# Mutating a minibinder against a PAS domain-containing protein

The target was a PAS domain-containing protein from unclassified Candidatus Riflebacteria.

Target sequence: MNNSQLAALAGSMDLLKKIHETTQDVYWAIDKTGFFVFVSASVYQQRGYTPEEVMAMPALNSIYEADRSCAEEIFARGLAIIDKGLTRLPAGHVCLRQSHKNGGYVWTDVVSEFFFDEDREFMFVLGMSRNIDALVAAEQEIVRLREELQQKQI

Starting binder: SVDEEIFLKLAKELIEIVEHFKKYFDLNDPKQKKELEKIIEKLIEMFAYRYGFSDEQVEILRKILL

Predicted starting complex, target first:
Amino acid sequence: MNNSQLAALAGSMDLLKKIHETTQDVYWAIDKTGFFVFVSASVYQQRGYTPEEVMAMPALNSIYEADRSCAEEIFARGLAIIDKGLTRLPAGHVCLRQSHKNGGYVWTDVVSEFFFDEDREFMFVLGMSRNIDALVAAEQEIVRLREELQQKQI
Amino acid sequence: SVDEEIFLKLAKELIEIVEHFKKYFDLNDPKQKKELEKIIEKLIEMFAYRYGFSDEQVEILRKILL
């Protein structure tokens, strides 16, 4: 296989990976009732729940129990930005575990934005959640291998 | 910029999301229509940031959705 063929193959593999990743992202919105008003169909592949099931539960139930206090703190921080007189929240993301229907969880990278009406009252949070289980597993394996290397050198 | 095939797929997804949001707004009310437009602009921004859309791709989405 020549260099031109290798570059074309790598380009095709990158495109397929990007297409796969975009079909895995979950898009959602949470309103002031604390429920999802929209969840994309990809949530089924990501978390095992249908959109209807996710929308029927409090949004906090989508967060793995151990991470719920962190999620509440992030939400409170997002609400507090308007009290600081800012006209726009900076783009930001956070890693949280979200509940899976099988009883476990999925590590997600969550990007979100808070919306306020003309009276500065909270309307909803828009968000995108990407599965990062593979990233987390790779990072854990790197730590394990470094620890083994250090033990062998002692 | 994002490859044309990926951009078209993401644009279709974004259009579907916007159609879903329209169900929550009375588009005959100018105030609610303006609020929906703010949501659409933010969705375009989020997708552009997440997937690396060019300024031209963003403008195409703005013309389609706004």

Every structure and outcome here reflects a computer prediction of the interface, not a laboratory measurement.

## R50W

Under R50W, predicted binding to the target was better. The starting binder had no reliable placement, whereas the mutant settled with W50, in its second helix, against target H93, D109, V111, M128 and R130 and hydrogen-bonded to target D25. Tryptophan offers a broad ring and a hydrogen-bond donor, which plausibly suited this partly greasy, partly polar patch. This mutant became the working design.

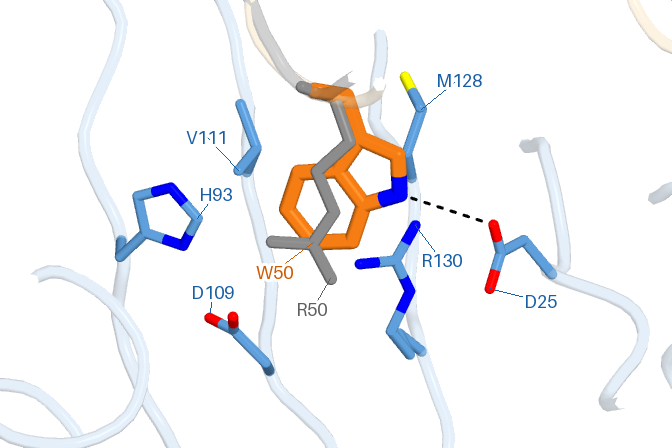
R50W beside target D25, H93, D109, V111, M128 and R130, with the old side chain gray, the new one orange and target residues blue. Dashes in these pictures mark polar contacts in a single prediction; some don't hold up in repeat predictions, and the text doesn't count them.

## E35D

The E35D mutant was predicted to bind more strongly than the working design. In the second helix, E35 had sat near the like charge of target E118. Aspartate remained near that charge but also touched target D117, while binder K34 gained a salt bridge to E118. The shorter side chain may have fitted this acidic loop more comfortably, even with repulsion still present. E35D was carried forward.

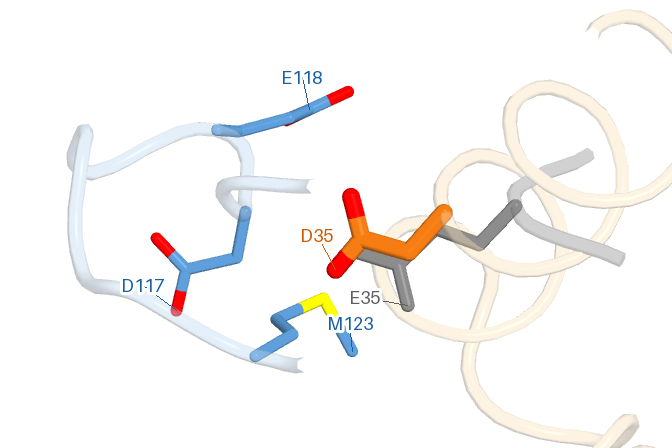
E35D with target D117, E118 and M123.

## F21Y+I39M

The predicted effect of F21Y+I39M was weaker binding. In the first helix, F21 had rested against target F38, F124 and L126; tyrosine kept only L126 and added A29. In the second helix, M39 retained isoleucine's contacts with target F115 and F124. The binder also shifted position. A hydroxyl may have been unwelcome among these hydrophobic residues, but neither mutation was tested alone. Both were dropped.

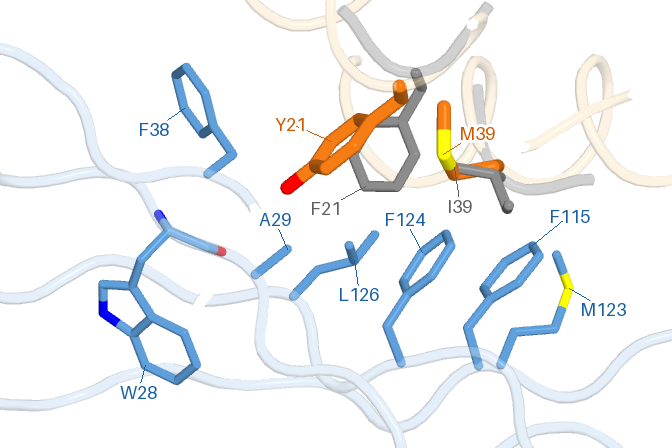
F21Y+I39M among target W28, A29, F38, F115, M123, F124 and L126.

## Y51D

With Y51D, modelled binding was far worse. Y51, in the second helix, had touched target T22, D25 and Y27 and hydrogen-bonded to the latter two. The mutant could no longer be placed reliably. Aspartate removed the ring and introduced a negative charge where target D25 had been a partner, and either could have been costly. Y51 stayed.

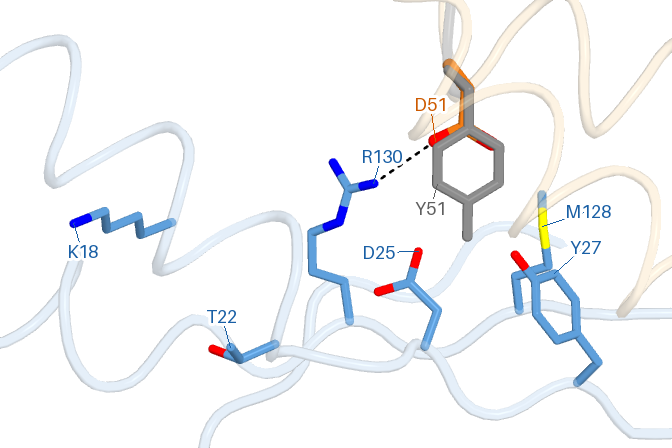
Y51D with target K18, T22, D25, Y27, M128 and R130.

## E13Y

The E13Y mutant was expected to bind far less strongly than the working design. E13, in the first helix, had lain against target Y27 and formed a hydrogen bond with it. With tyrosine there, no dependable binding arrangement emerged. A bulky ring may have crowded this part of the interface. The mutation was discarded.

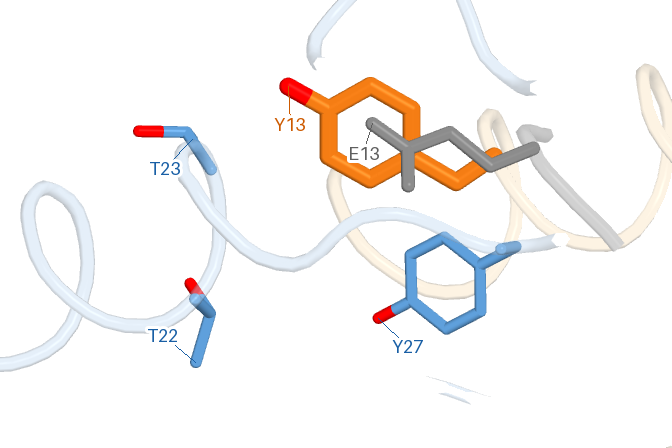
E13Y near target T22, T23 and Y27.

## K34I

K34I was predicted to make binding neither stronger nor weaker. This second-helix position traded its salt bridge with target E118 for a hydrophobic contact with target M123. Binder D35 moved away from target D117 and E118, while binder K33 paired with target D119 and binder F25 reached target F124. These gains and losses apparently balanced, and the working design kept K34.

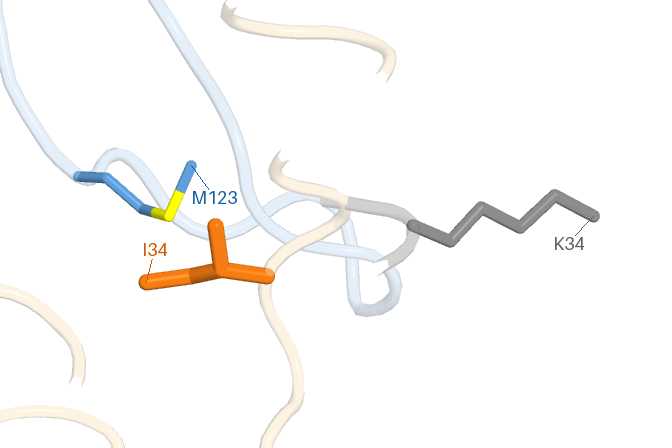
K34I beside target M123, with the old binder laid onto the new pose.

## H20F+I39L

Under H20F+I39L, predicted binding was far better. F20, in the first helix, met target F38 as histidine had, but with a more hydrophobic ring. L39 kept isoleucine's contact with target F115 and exchanged F124 for L126. Binder K38, K42 and Y49 gained contacts with target F115, E113 and V111, respectively, while binder F21 lost F38 and L126 and binder K34 lost its salt bridge.

A better fit to the target's hydrophobic strands is a reasonable explanation, although the credit cannot be divided between the mutations. Both joined R50W and E35D in the working design.

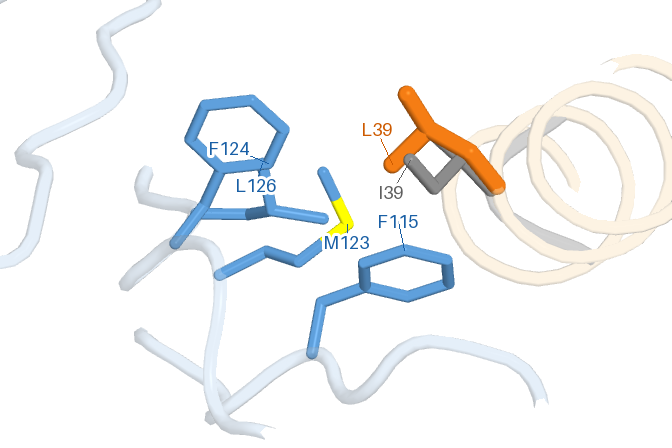
I39L among target F115, M123, F124 and L126.

## Y49E

The Y49E mutant was computed to bind about as strongly as the working design. Y49, in the second helix, had leaned on target H93 and V111. Glutamate gave up both contacts and sat near the like charge of target E113, while binder F20 picked up target V37. The contacts did not readily explain why so little changed. Y49E was not adopted.

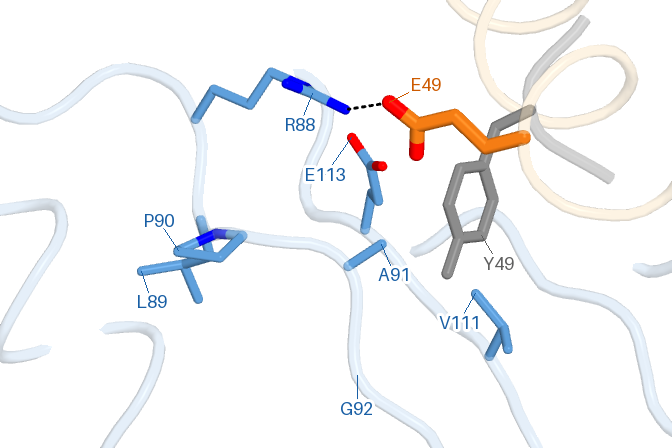
Y49E with target R88, L89, P90, A91, G92, V111 and E113.

## K42M+W50R

The expected effect of K42M+W50R was essentially unchanged binding. In the second helix, M42 lost lysine's salt bridge to target E113 but spread across target R88, E113, F114, F115 and L126. R50 lost tryptophan's hydrogen bond to target D25, yet still touched V111, M128 and R130. It also formed a salt bridge with target D109 and hydrogen bonds to the backbone of D109 and M128, despite the nearby positive charge of R130.

Arginine, the starting residue, was therefore workable in this background, though M42 may have offset some cost. Neither mutation was kept.

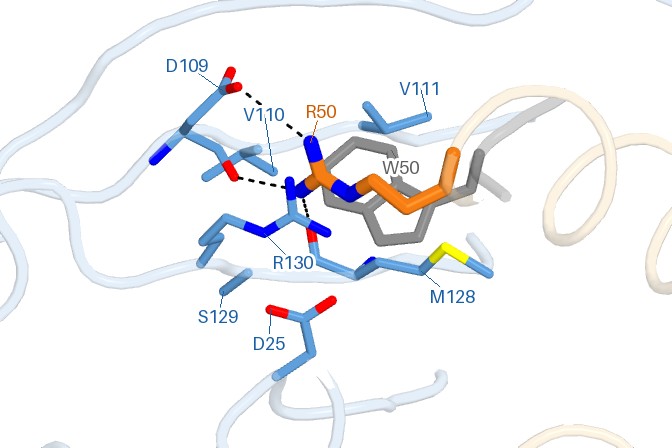
W50R with target D25, D109, V110, V111, M128, S129 and R130.

## F25G+W50H

With F25G+W50H, modelled binding was far worse. F25, in the loop between the binder's helices, had touched target M123, whereas glycine made no lasting contact. H50 retained only target M128 from tryptophan's broad footprint, and the binder shifted. Histidine may have been too small to span the patch, and glycine may have loosened the loop, but their effects could not be separated. Both were rejected.

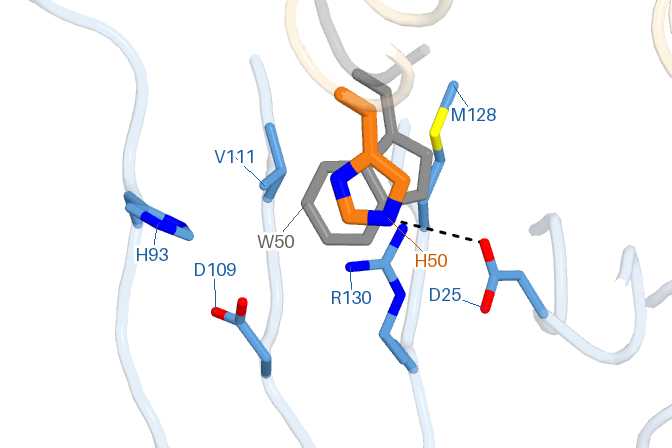
W50H with target D25, H93, D109, V111, M128 and R130.

## E13D

The E13D mutant was predicted to bind about as well as the working design. Aspartate touched target Y27, just as glutamate did in that design. Alongside the earlier tyrosine result, this suggested that shortening the side chain was easier to accommodate than adding a ring. E13 was retained.

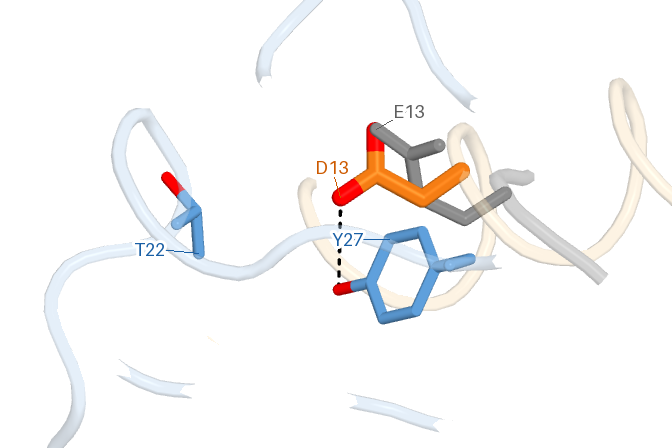
E13D beside target T22 and Y27.

## D35Y

D35Y was predicted to weaken binding. In the working design, D35 touched target D117 and hydrogen-bonded to the backbone of target E118. Tyrosine touched both residues and removed the charge repulsion, but lost that hydrogen bond. Since aspartate had also outperformed glutamate, a short side chain able to engage the backbone seemed to matter more than charge. D35 stayed.

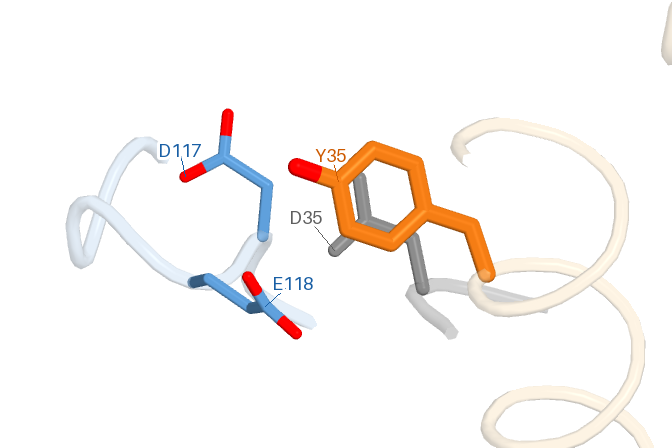
D35Y against target D117 and E118.

## Y49D

Under Y49D, predicted binding was largely unaffected. Aspartate lost tyrosine's contacts with target H93 and V111 and found no steady partner. Binder M46 exchanged target S112 for M128, and binder F20 gained target V37. With two acidic replacements tolerated, the ring at position 49 appeared dispensable. The working design nevertheless kept Y49.

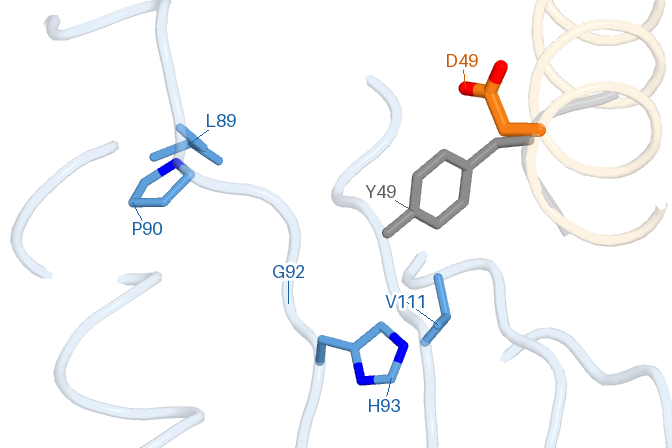
Y49D near target L89, P90, G92, H93 and V111.

## K38R

The K38R mutant was expected to match the working design in binding strength. In the second helix, arginine preserved lysine's contact with target F115 and added a hydrogen bond to the backbone of target F116. An exposed hydrogen bond often gains little because it replaces one made with water, which may have applied here. K38R was left out.

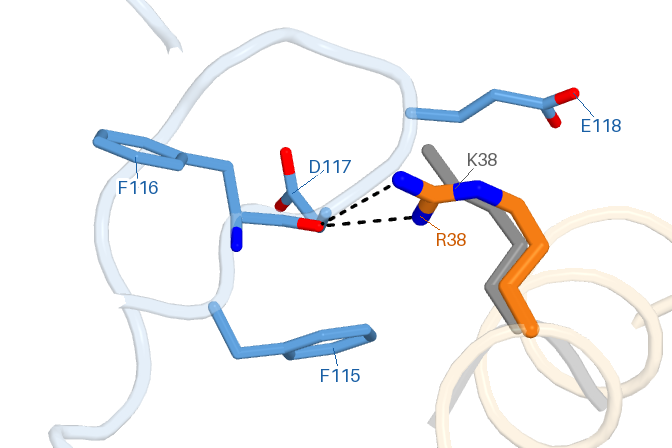
K38R with target F115, F116, D117 and E118.

## K9T+F47N

The predicted effect of K9T+F47N was far weaker binding. Position 9, in the first helix, had no persistent target contact as either lysine or threonine. F47, in the second helix, had rested against target Y27 and M128; asparagine offered only a hydrogen bond to Y27, and binder E13 lost its contact with that residue. Losing the hydrophobic ring was the more obvious explanation, although threonine could also have destabilized its helix. Neither mutation was carried forward.

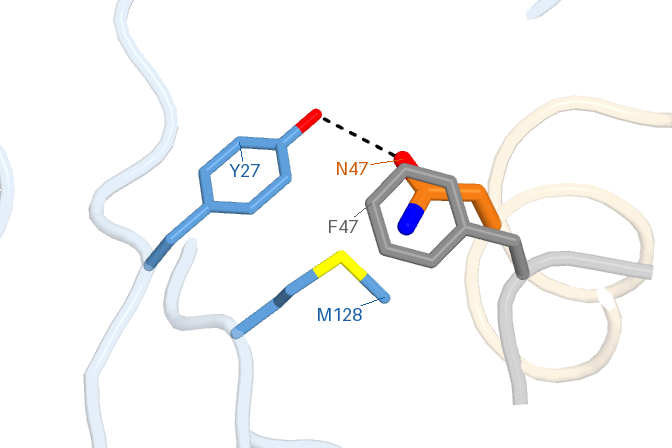
F47N beside target Y27 and M128.

## E13S+K38N

With E13S+K38N, modelled binding stayed about the same. S13 still touched target Y27, while N38 kept lysine's contact with target F115 and added a hydrogen bond to target E118. Unless their effects cancelled, neither position seemed to need a charge or a long side chain. The working design was unchanged.

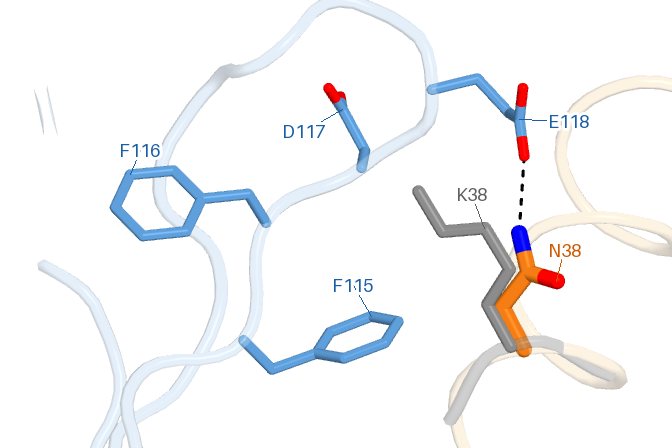
K38N with target F115, F116, D117 and E118.

## E45D+Y51F

The E45D+Y51F mutant was predicted to bind less strongly than the working design. In the second helix, E45 had formed a salt bridge with target R88, which the shorter aspartate did not maintain. F51 still lay against target Y27 but, lacking a hydroxyl, lost tyrosine's hydrogen bonds to target D25 and Y27. Either loss could have contributed, and both mutations were dropped.

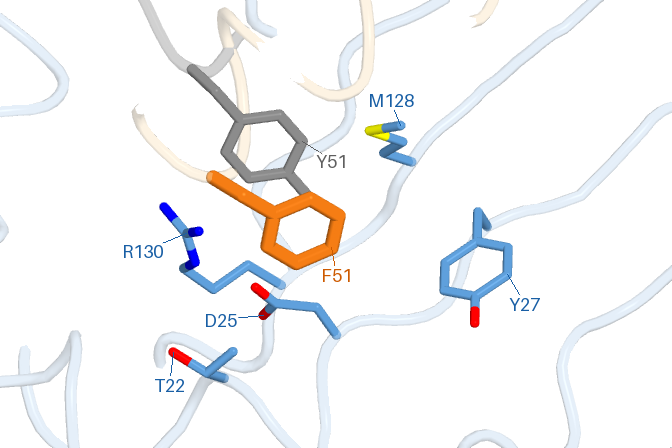
Y51F with target T22, D25, Y27, M128 and R130.

## What this target wants from a binder

The best design carried H20F+E35D+I39L+R50W. It had a confidently modelled interface and was predicted to bind far better than the starting binder.

Final binder: SVDEEIFLKLAKELIEIVEFFKKYFDLNDPKQKKDLEKLIEKLIEMFAYWYGFSDEQVEILRKILL

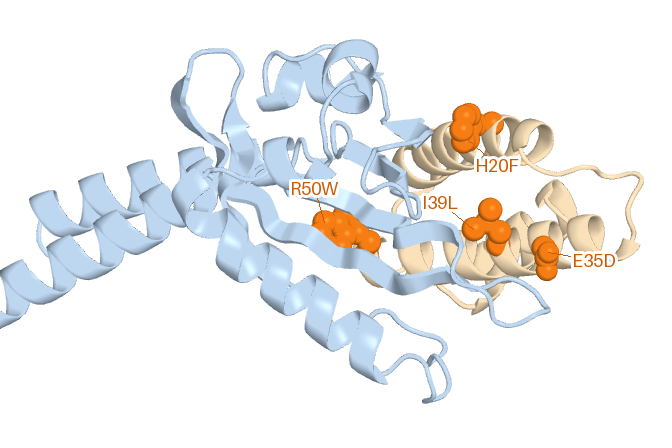
The whole final complex, with the target pale blue, the binder pale orange and side chains that differ from the start as orange spheres.

The predictions favored hydrophobic coverage of the target's strands. Binder I17 and F20 met target F38, binder F21 and Y24 met F124, L39 met F115 and L126, M46 met L126, and F47 met Y27 and M128. Position 50 favored a large side chain with a hydrogen-bond donor across target V111, M128 and R130: tryptophan, or arginine in a later background that included M42.

Among polar contacts, the predictions favored a short aspartate at binder position 35 beside the backbone of target E118, and tyrosine at 51 for target D25 and Y27. Glutamate at 45, reaching target R88, also seemed worth keeping. Binder positions 34, 38 and 49 tolerated the replacements tried, and position 13 accepted small polar residues.

The predictions argued against tyrosine at binder positions 13 and 35 and aspartate at 51. They also disfavored F21Y+I39M, F25G+W50H, K9T+F47N and E45D+Y51F, with each warning applying to the pair rather than to either mutation alone.